# Side-chain swaps in a nanobody against an Orc1-like ATPase domain

The chemical problem at this site was to cover aromatic and aliphatic side chains interspersed with charged ones, across a helix and its neighboring loops. Burying greasy surface usually pays, but burying a charge without a partner is costly. The target was an Orc1-like AAA ATPase domain-containing protein from Planosporangium.

Target sequence: MLIVTDCDETVPVTEHLPGATSPDVYHDRWLDGRRQRLYTAREWLLAGGCALLYGPVGVGKSAALDMVTATAIQSRVLRWAPTVRDADRRFAFLVGLLGAVSPAELDAVTGPRRQVLAAAARGELALVAPDAVRLSVLSLFRALARSRPLLVVVDDLQWVDEASADVLRFVSSRVDDVPVQVAAAELVEPEGLPRRRALCPSPLLVVRLEPVGPTTA

Starting nanobody: QVQLVESGGGLVQAGGSLRLSCAASGRDSNIVMMGWFRQAPGKEREFVAVVFNYEGNTDYAHSVKGRFTISRDNAKNTVYLQMNSLKPEDTAVYYCAVLALDNRRGVYEYWGQGTQVTVSS

Backbone model:
């Protein structure tokens, strides 16, 4: 006798409160493939989340980042890819990133914080106190996010200089009430984990990219 | 908060078809994707199919590609799993699942109670 049973077993609802500081979402059980991981990351950005793609040399991180961010046509996008030469230059990443901010956008920030951001436009942030840079960038990101979502896209996150990284970390923990998002790519060793997740706001989807390898042949 | 109610399970002969439904209700959650998982006795729960909320893309476990189809009725906030060419190895409890995003509180995985599918040879 075959019995069709209604499995009345209660399935736990997974909830991330108040452990929202539990940081990283790997949902491998949902998907097990590069293409679907990238679709998930793209949907994640469309839903208002942040994404960090990581992997070793040669896995196509830049192309994956482009694919994931391609539908952000309604966002204000700030994009920068620091180089290894920038990693030791105080605030080099922020100077590069903020180079795309217009004078009209700077005008949305008032008082002393605007003067700090104007110094960034002149490449002069190295002389500014770190706390002033932190507050000024936070004010700018909030201002840019008022009319439409702000998306910051960072290729080669590992080369962000430590002064800029400190600012991004500060800002990322203080934008949960506005639509500020980050999509980033980080180079790691072949079996390595990303080290710069804290530079991205929550909720953060962390996506491993694997080599397109002979195992599929 | 999202609440999930599955229906449509039952007993069917090999080669037959069933259609599972999952109605999602609730508020204040940004649904990223909806999907189906299954768990056979003594085995771990495994992925079956997913549909993405914003772009409508779908994906399937290799073992069900070509036989199962996931779809969504936007008006009813309901996801369906059409299962054709059923095999005894498809016998399992099928669970509806939702992955949702809350900007301030993180990621939530919601699960239904499950519905039994039994495929006789």
């Amino acid at each position: 006798m075959l019995i069709v049973t209604d499995c009345d077993e209660t399935v736990p609802v997974t909830e991330h409160l108040p452990g929202a500081t539990s940081p990283d979402v790997y949902h491998d059980r949902w998907l097990d493939g590069r293409r679907q991981r990238l679709y998930t990351a793209r949907e994640w950005l469309l839903a208002g989340g942040c994404a960090l793609l990581y992997g070793p040399v040669g896995v196509g991180k830049s192309a994956a980042l482009d694919m994931v961010t391609a539908t952000a046509i309604q966002s204000r996008v700030l994009r920068w890819a620091p180089t290894v030469r920038d990693a030791d230059r105080r605030f080099a990443f922020l100077v590069g990133l903020l180079g795309a901010v217009s004078p009209a956008e700077l005008d949305a920030v008032t008082g002393p914080r605007r003067q700090v951001l104007a110094a960034a436009a002149r490449g002069e942030l190295a002389l500014v106190a770190p706390d002033a840079v932190r507050l000024s960038v936070l004010s700018l990101f909030r201002a840019l996010a008022r009319s439409r979502p702000l998306l910051v896209v960072v290729d080669d996150l590992q080369w962000v200089d430590e002064a800029s990284a400190d600012v991004l970390r500060f800002v990322s923990s203080r934008v949960d009430d506005v639509p500020v998002q980050v999509a980033a790519a980080e180079l790691v060793e072949p079996e390595g984990l990303p080290r710069r997740r804290a530079l991205c706001p929550s909720p953060l989807l962390v996506v491993r990219l694997e080599p397109v390898g002979p195992t599929t042949a | 908060q999202v609440q999930l109610v599955e229906s449509g399970g039952g007993l069917v002969q090999a080669g037959g078809s069933l259609r599972l439904s999952c109605a999602a209700s609730g508020r204040d959650s940004n649904i990223v994707m909806m999907g189906w998982f299954r768990q056979a006795p003594g085995k771990e729960r495994e992925f079956v199919a997913v549909v993405f909320n914003y772009e409508g893309n779908t994906d399937y476990a290799h073992s069900v590609k070509g036989r199962f189809t996931i779809s969504r009725d936007n008006a009813k906030n309901t996801v369906y799993l059409q299962m054709n060419s059923l095999k005894p190895e498809d016998t399992a409890v099928y669970y509806c699942a939702v992955l949702a995003l809350d900007n301030r509180r993180g990621v939530y995985e919601y699960w239904g109670q499950g519905t039994q599918v039994t495929v006789s040879s």

Every structure and binding outcome here was computed, with nothing measured. Numbering runs sequentially along each chain, without an antibody scheme. Each swap was made in the binder and compared with the reference, the best design up to that point.

## E109->Q

With E109->Q, predicted binding deteriorated relative to the reference. In CDR3, E109 had formed a salt bridge with target R29 and a hydrogen bond to target W30. Glutamine has a similar shape but no charge, so losing the ion pair probably mattered. The variant could not be placed reliably.

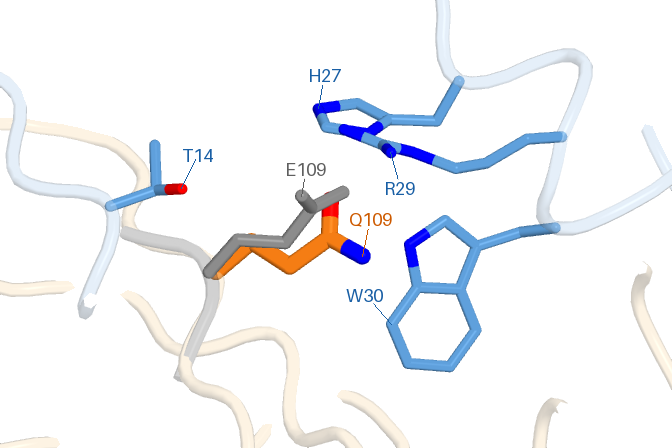
E109->Q overlaid on the earlier pose near target R29 and W30, with the old side chain gray, the new one orange and target residues blue. Only one of the repeated predictions is pictured each time, with dashes for its possible hydrogen bonds; the description keeps to bonds found in a majority of the models.

## N53->A

Modeling suggested that N53->A cost the binder affinity. This CDR2 residue had hydrogen-bonded to target E43 through its backbone, which alanine retains, so that contact did not explain the loss. The asparagine may have supported the loop's shape, but the variant's pose was too uncertain to tell.

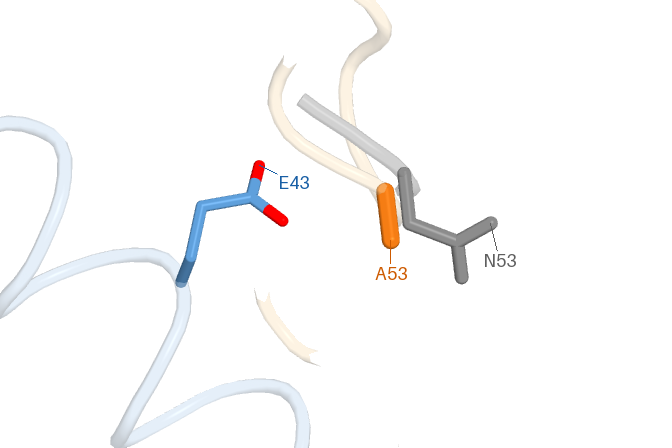
N53->A beside target E43.

## R104->D

R104->D appeared to impair predicted binding. R104 in CDR3 had only grazed target D176, and no dependable pose emerged after the swap. Putting a negative charge near that aspartate plausibly introduced repulsion.

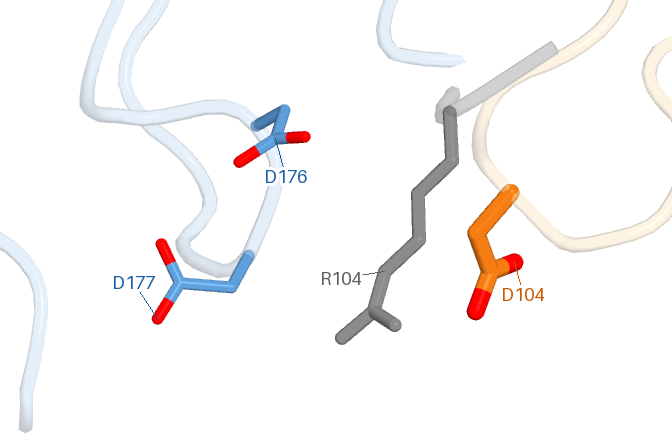
R104->D overlaid on the earlier pose near target D176 and D177.

## N57->T

The predicted effect of N57->T was weaker binding. N57 in CDR2 had rested against target Y39. Branched threonine may suit an aromatic ring less well than a flat amide does, though the variant's placement was unresolved.

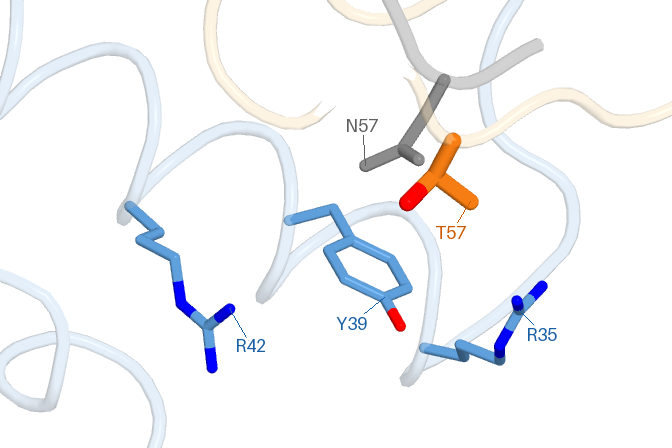
N57->T near target R35, Y39 and R42.

## F52->D

With F52->D in the binder, affinity was expected to fall. The CDR2 phenylalanine had lain across target Y39, T40 and E43 on the helix. Aspartate removed that broad nonpolar surface and brought an acid near E43, either of which could explain why no convincing complex was found.

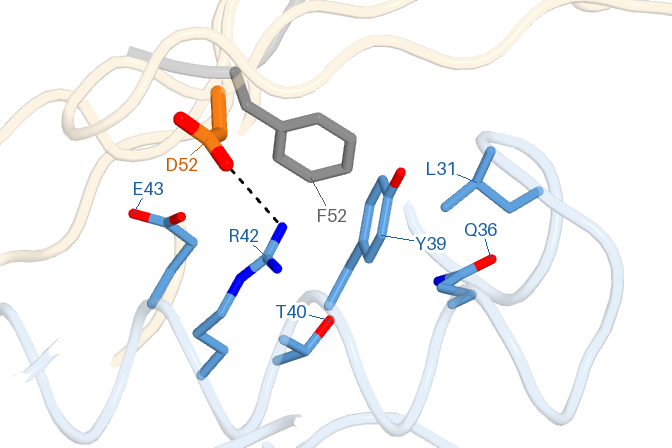
F52->D facing target Y39, T40 and E43.

## E109->K

For E109->K, modeled binding was poorer than the reference's, and the pose was uncertain. Lysine put a positive charge where glutamate had paired with target R29. Together with the glutamine result, this pointed to a need for an acid here.

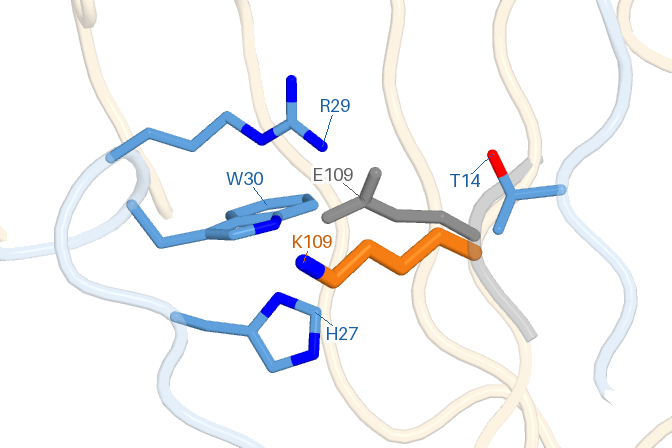
E109->K overlaid on the earlier pose near target R29 and W30.

## V107->S

Modeling indicated that, upon V107->S, the binder gained a great deal of affinity. This CDR3 position touched target W44 both before and after, but the pose shifted and binder N30 came to rest against target A47. Valine's branch may have crowded the site, with the smaller serine allowing a better seat. This variant became the reference.

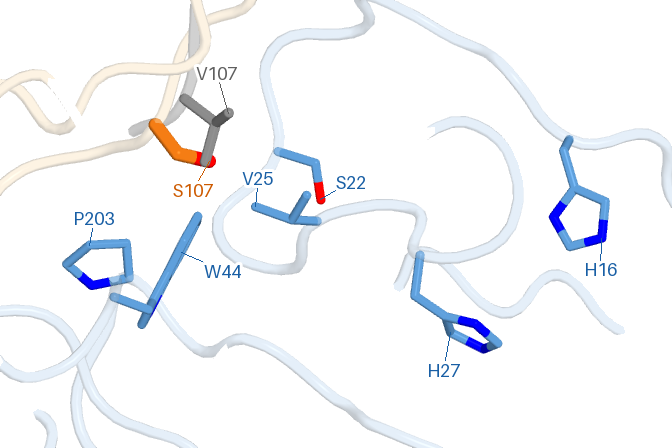
V107->S near target S22, V25, W44 and P203.

## Y108->S

Y108->S appeared to weaken binding in the model. The CDR3 tyrosine had leaned on target T21, whereas serine made no persistent contact. As the binder moved, its N30, F37 and V50 lost contact with target A47, R29 and W30, respectively. The large ring probably helped brace the whole pose.

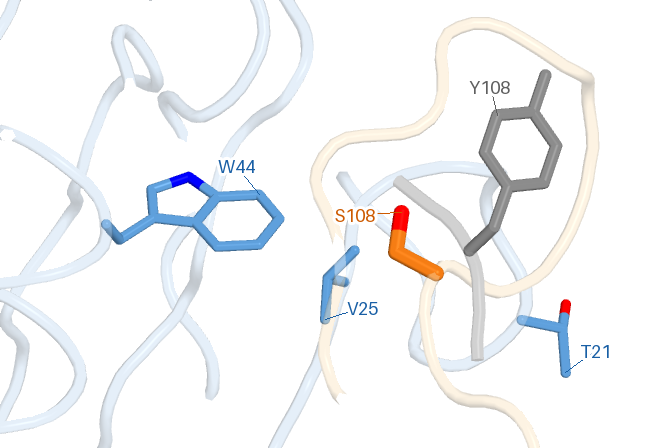
Y108->S near target T21, V25 and W44.

## V32->H

The computed result of V32->H was much weaker binding. V32 in CDR1 had nestled against target E43 and W44. A larger, more polar imidazole presumably fitted poorly there, and the variant had no trustworthy pose.

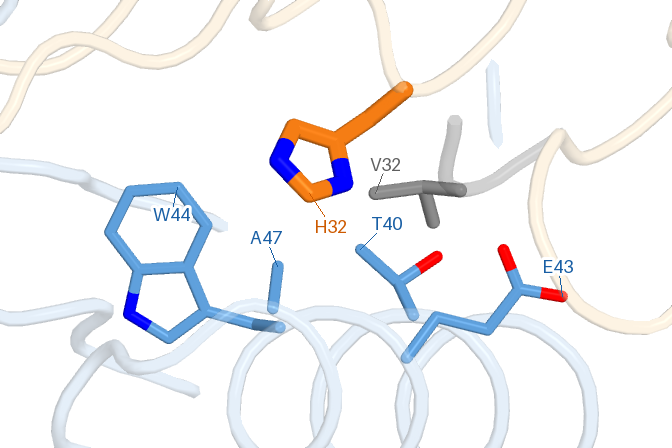
V32->H facing target T40, E43, W44 and A47.

## V32->N

Given V32->N, the binder's affinity was expected to fall sharply, again without a clear pose. Asparagine is closer to valine in size, so bulk alone seemed unlikely to explain both results. The patch at target E43 and W44 apparently preferred a compact nonpolar group.

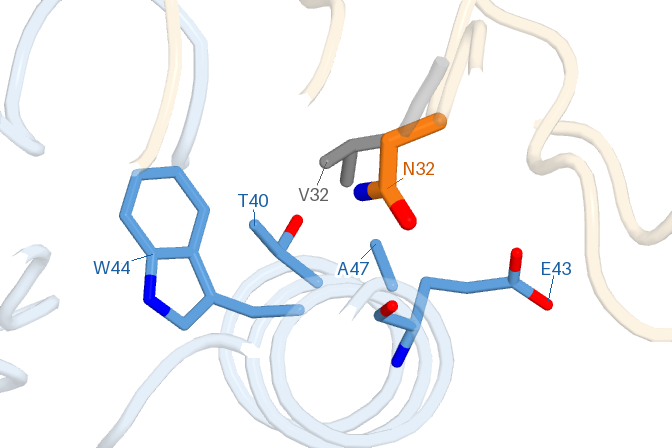
V32->N overlaid on the earlier pose near target E43 and W44.

## V98->S

Under V98->S, computed binding deteriorated severely, and the binder's placement became doubtful. V98 had merely brushed target W30, too little contact to explain the loss. Sitting at the base of CDR3, it may have supported the loop from within.

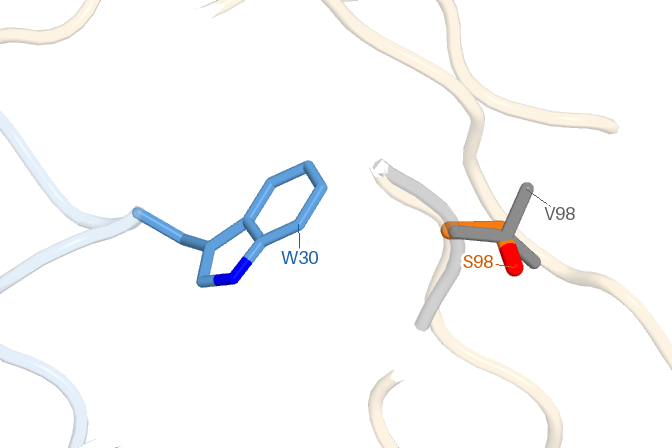
V98->S overlaid on the earlier pose beside target W30.

## S107->A

Modeling suggested that the binder gained affinity with S107->A. Contact with target W44 persisted, so the hydroxyl was evidently dispensable. Across valine, serine and alanine, the simplest reading was that small size helped, and that a methyl suited the indole better than a polar group did. The alanine variant became the reference.

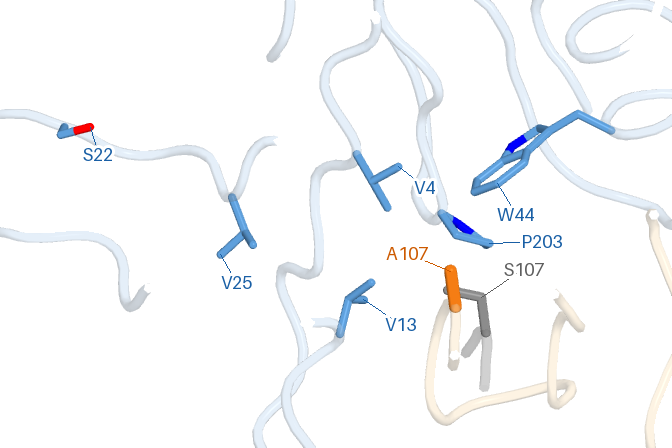
S107->A near target S22, V25, W44 and P203.

## G35->F

G35->F appeared to leave predicted binding about the same. Glycine at the end of CDR1 had scarcely reached target W30, while phenylalanine pressed against it. The pose shifted and binder A107 gained contact with target Y26, but binder F37 lost target R29, and binder V50 and A97 lost W30. The gains and losses seemed to cancel, and glycine was kept.

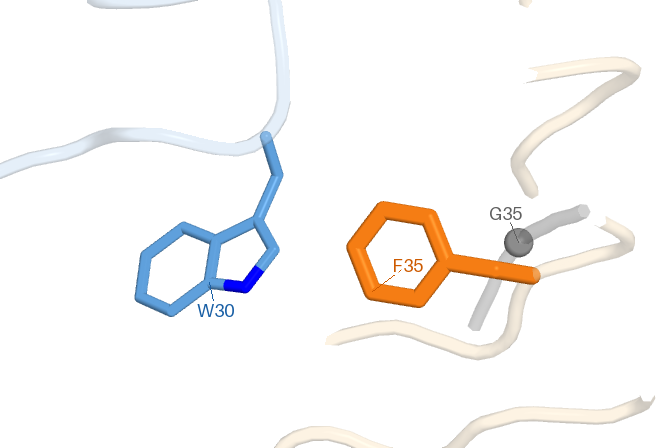
G35->F beside target W30.

## D59->S

The predicted effect of D59->S was stronger binding. D59 in CDR2 had formed a salt bridge with target R35, whereas serine only skimmed target L31 and Q36. In the shifted pose, binder E109 gained a hydrogen bond to target Y26, while binder F37 lost contact with target R29.

Exposed salt bridges often contribute little once desolvation is paid for, and this one may have held the binder at a less favorable angle. The swap was carried into the reference.

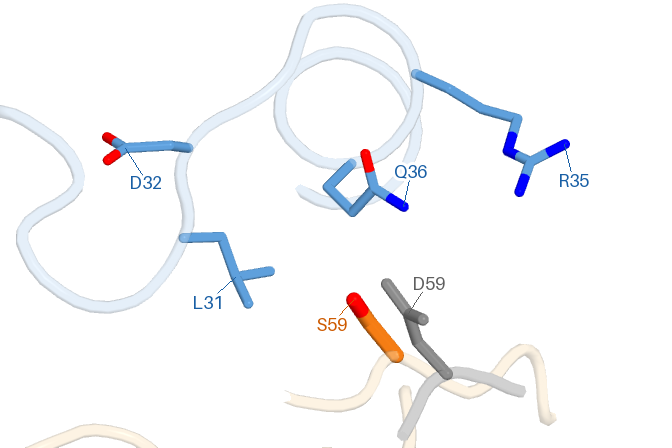
D59->S near target L31, R35 and Q36.

## L99->I

With L99->I, affinity was expected to drop. The CDR3 leucine had touched target Y26, W30 and W44, but isoleucine no longer reached Y26. The binder shifted: its F47 and V50 lost target L31, and its E109 lost the bond to Y26.

New contacts from binder M33 to target T40 and binder F37 to target R29, plus a hydrogen bond from binder S59 to target Q36, apparently did not compensate. Since the two side chains are isomers, the branch position probably decided the fit.

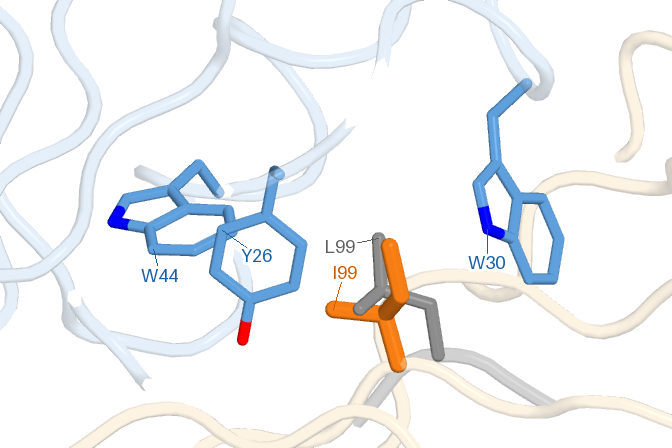
L99->I among target Y26, W30 and W44.

## G106->K

For G106->K, predicted binding was far worse than the reference's. The CDR3 glycine had lain lightly against target S22, P23 and P203; after a pose shift, lysine only grazed P203. Such faint contacts did not explain the size of the loss. The loop may have needed glycine's backbone freedom or lacked room for a long side chain.

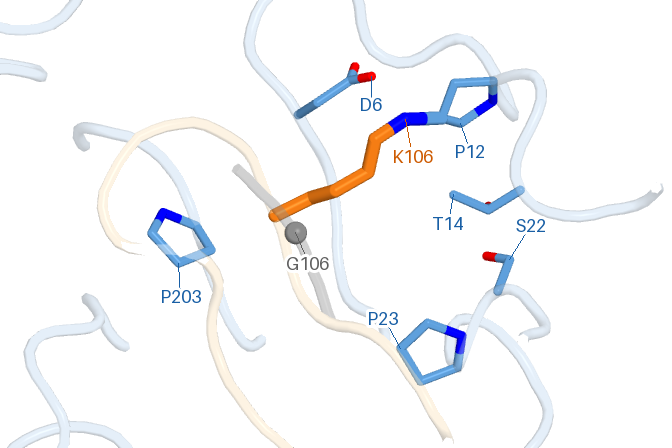
G106->K near target S22, P23 and P203.

## The resulting design

The best design carried D59->S and V107->A, the latter reached through serine. It had a confidently modeled interface and far better predicted binding than the start.

Final nanobody: QVQLVESGGGLVQAGGSLRLSCAASGRDSNIVMMGWFRQAPGKEREFVAVVFNYEGNTSYAHSVKGRFTISRDNAKNTVYLQMNSLKPEDTAVYYCAVLALDNRRGAYEYWGQGTQVTVSS

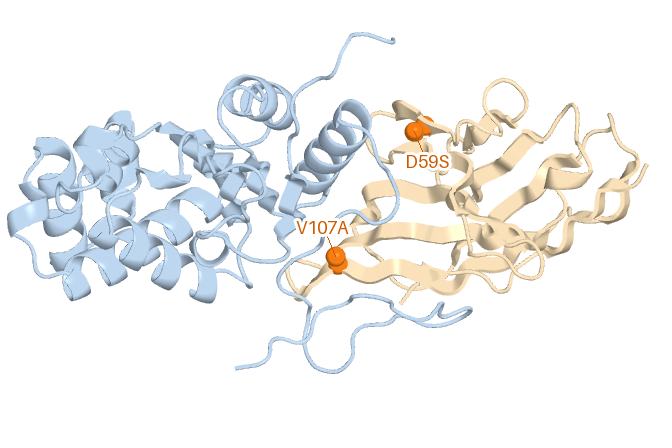
The final complex, with the target pale blue, the binder pale orange and side chains that differ from the start as orange spheres.

## What this target wants

The predictions favored nonpolar cover for the target's two interface tryptophans. Binder M33, F37, V50, A97 and L99 surrounded W30, while V32, L99, L101 and A107 met W44. Position 32 did best with valine, 99 with leucine, and 107 with a small side chain, ideally alanine.

Along the target helix, the models favored an aromatic at binder position 52 and asparagine at 53 and 57. Binder Y54 and E55 added backbone hydrogen bonds to target E43, though neither was varied.

Preferred charge depended on position. Binder E109 supplied an acid for target R29 and hydrogen bonds to Y26 and W30. Binder R104, which ended up hydrogen-bonded to the backbone of target V178, was favored over aspartate. At binder position 59, neutral serine outdid a salt-bridging acid.

The predictions argued against polar replacements for binder V32 or V98, trimming Y108 to serine, and putting lysine in place of G106. They gave no reward for extra bulk at binder position 35.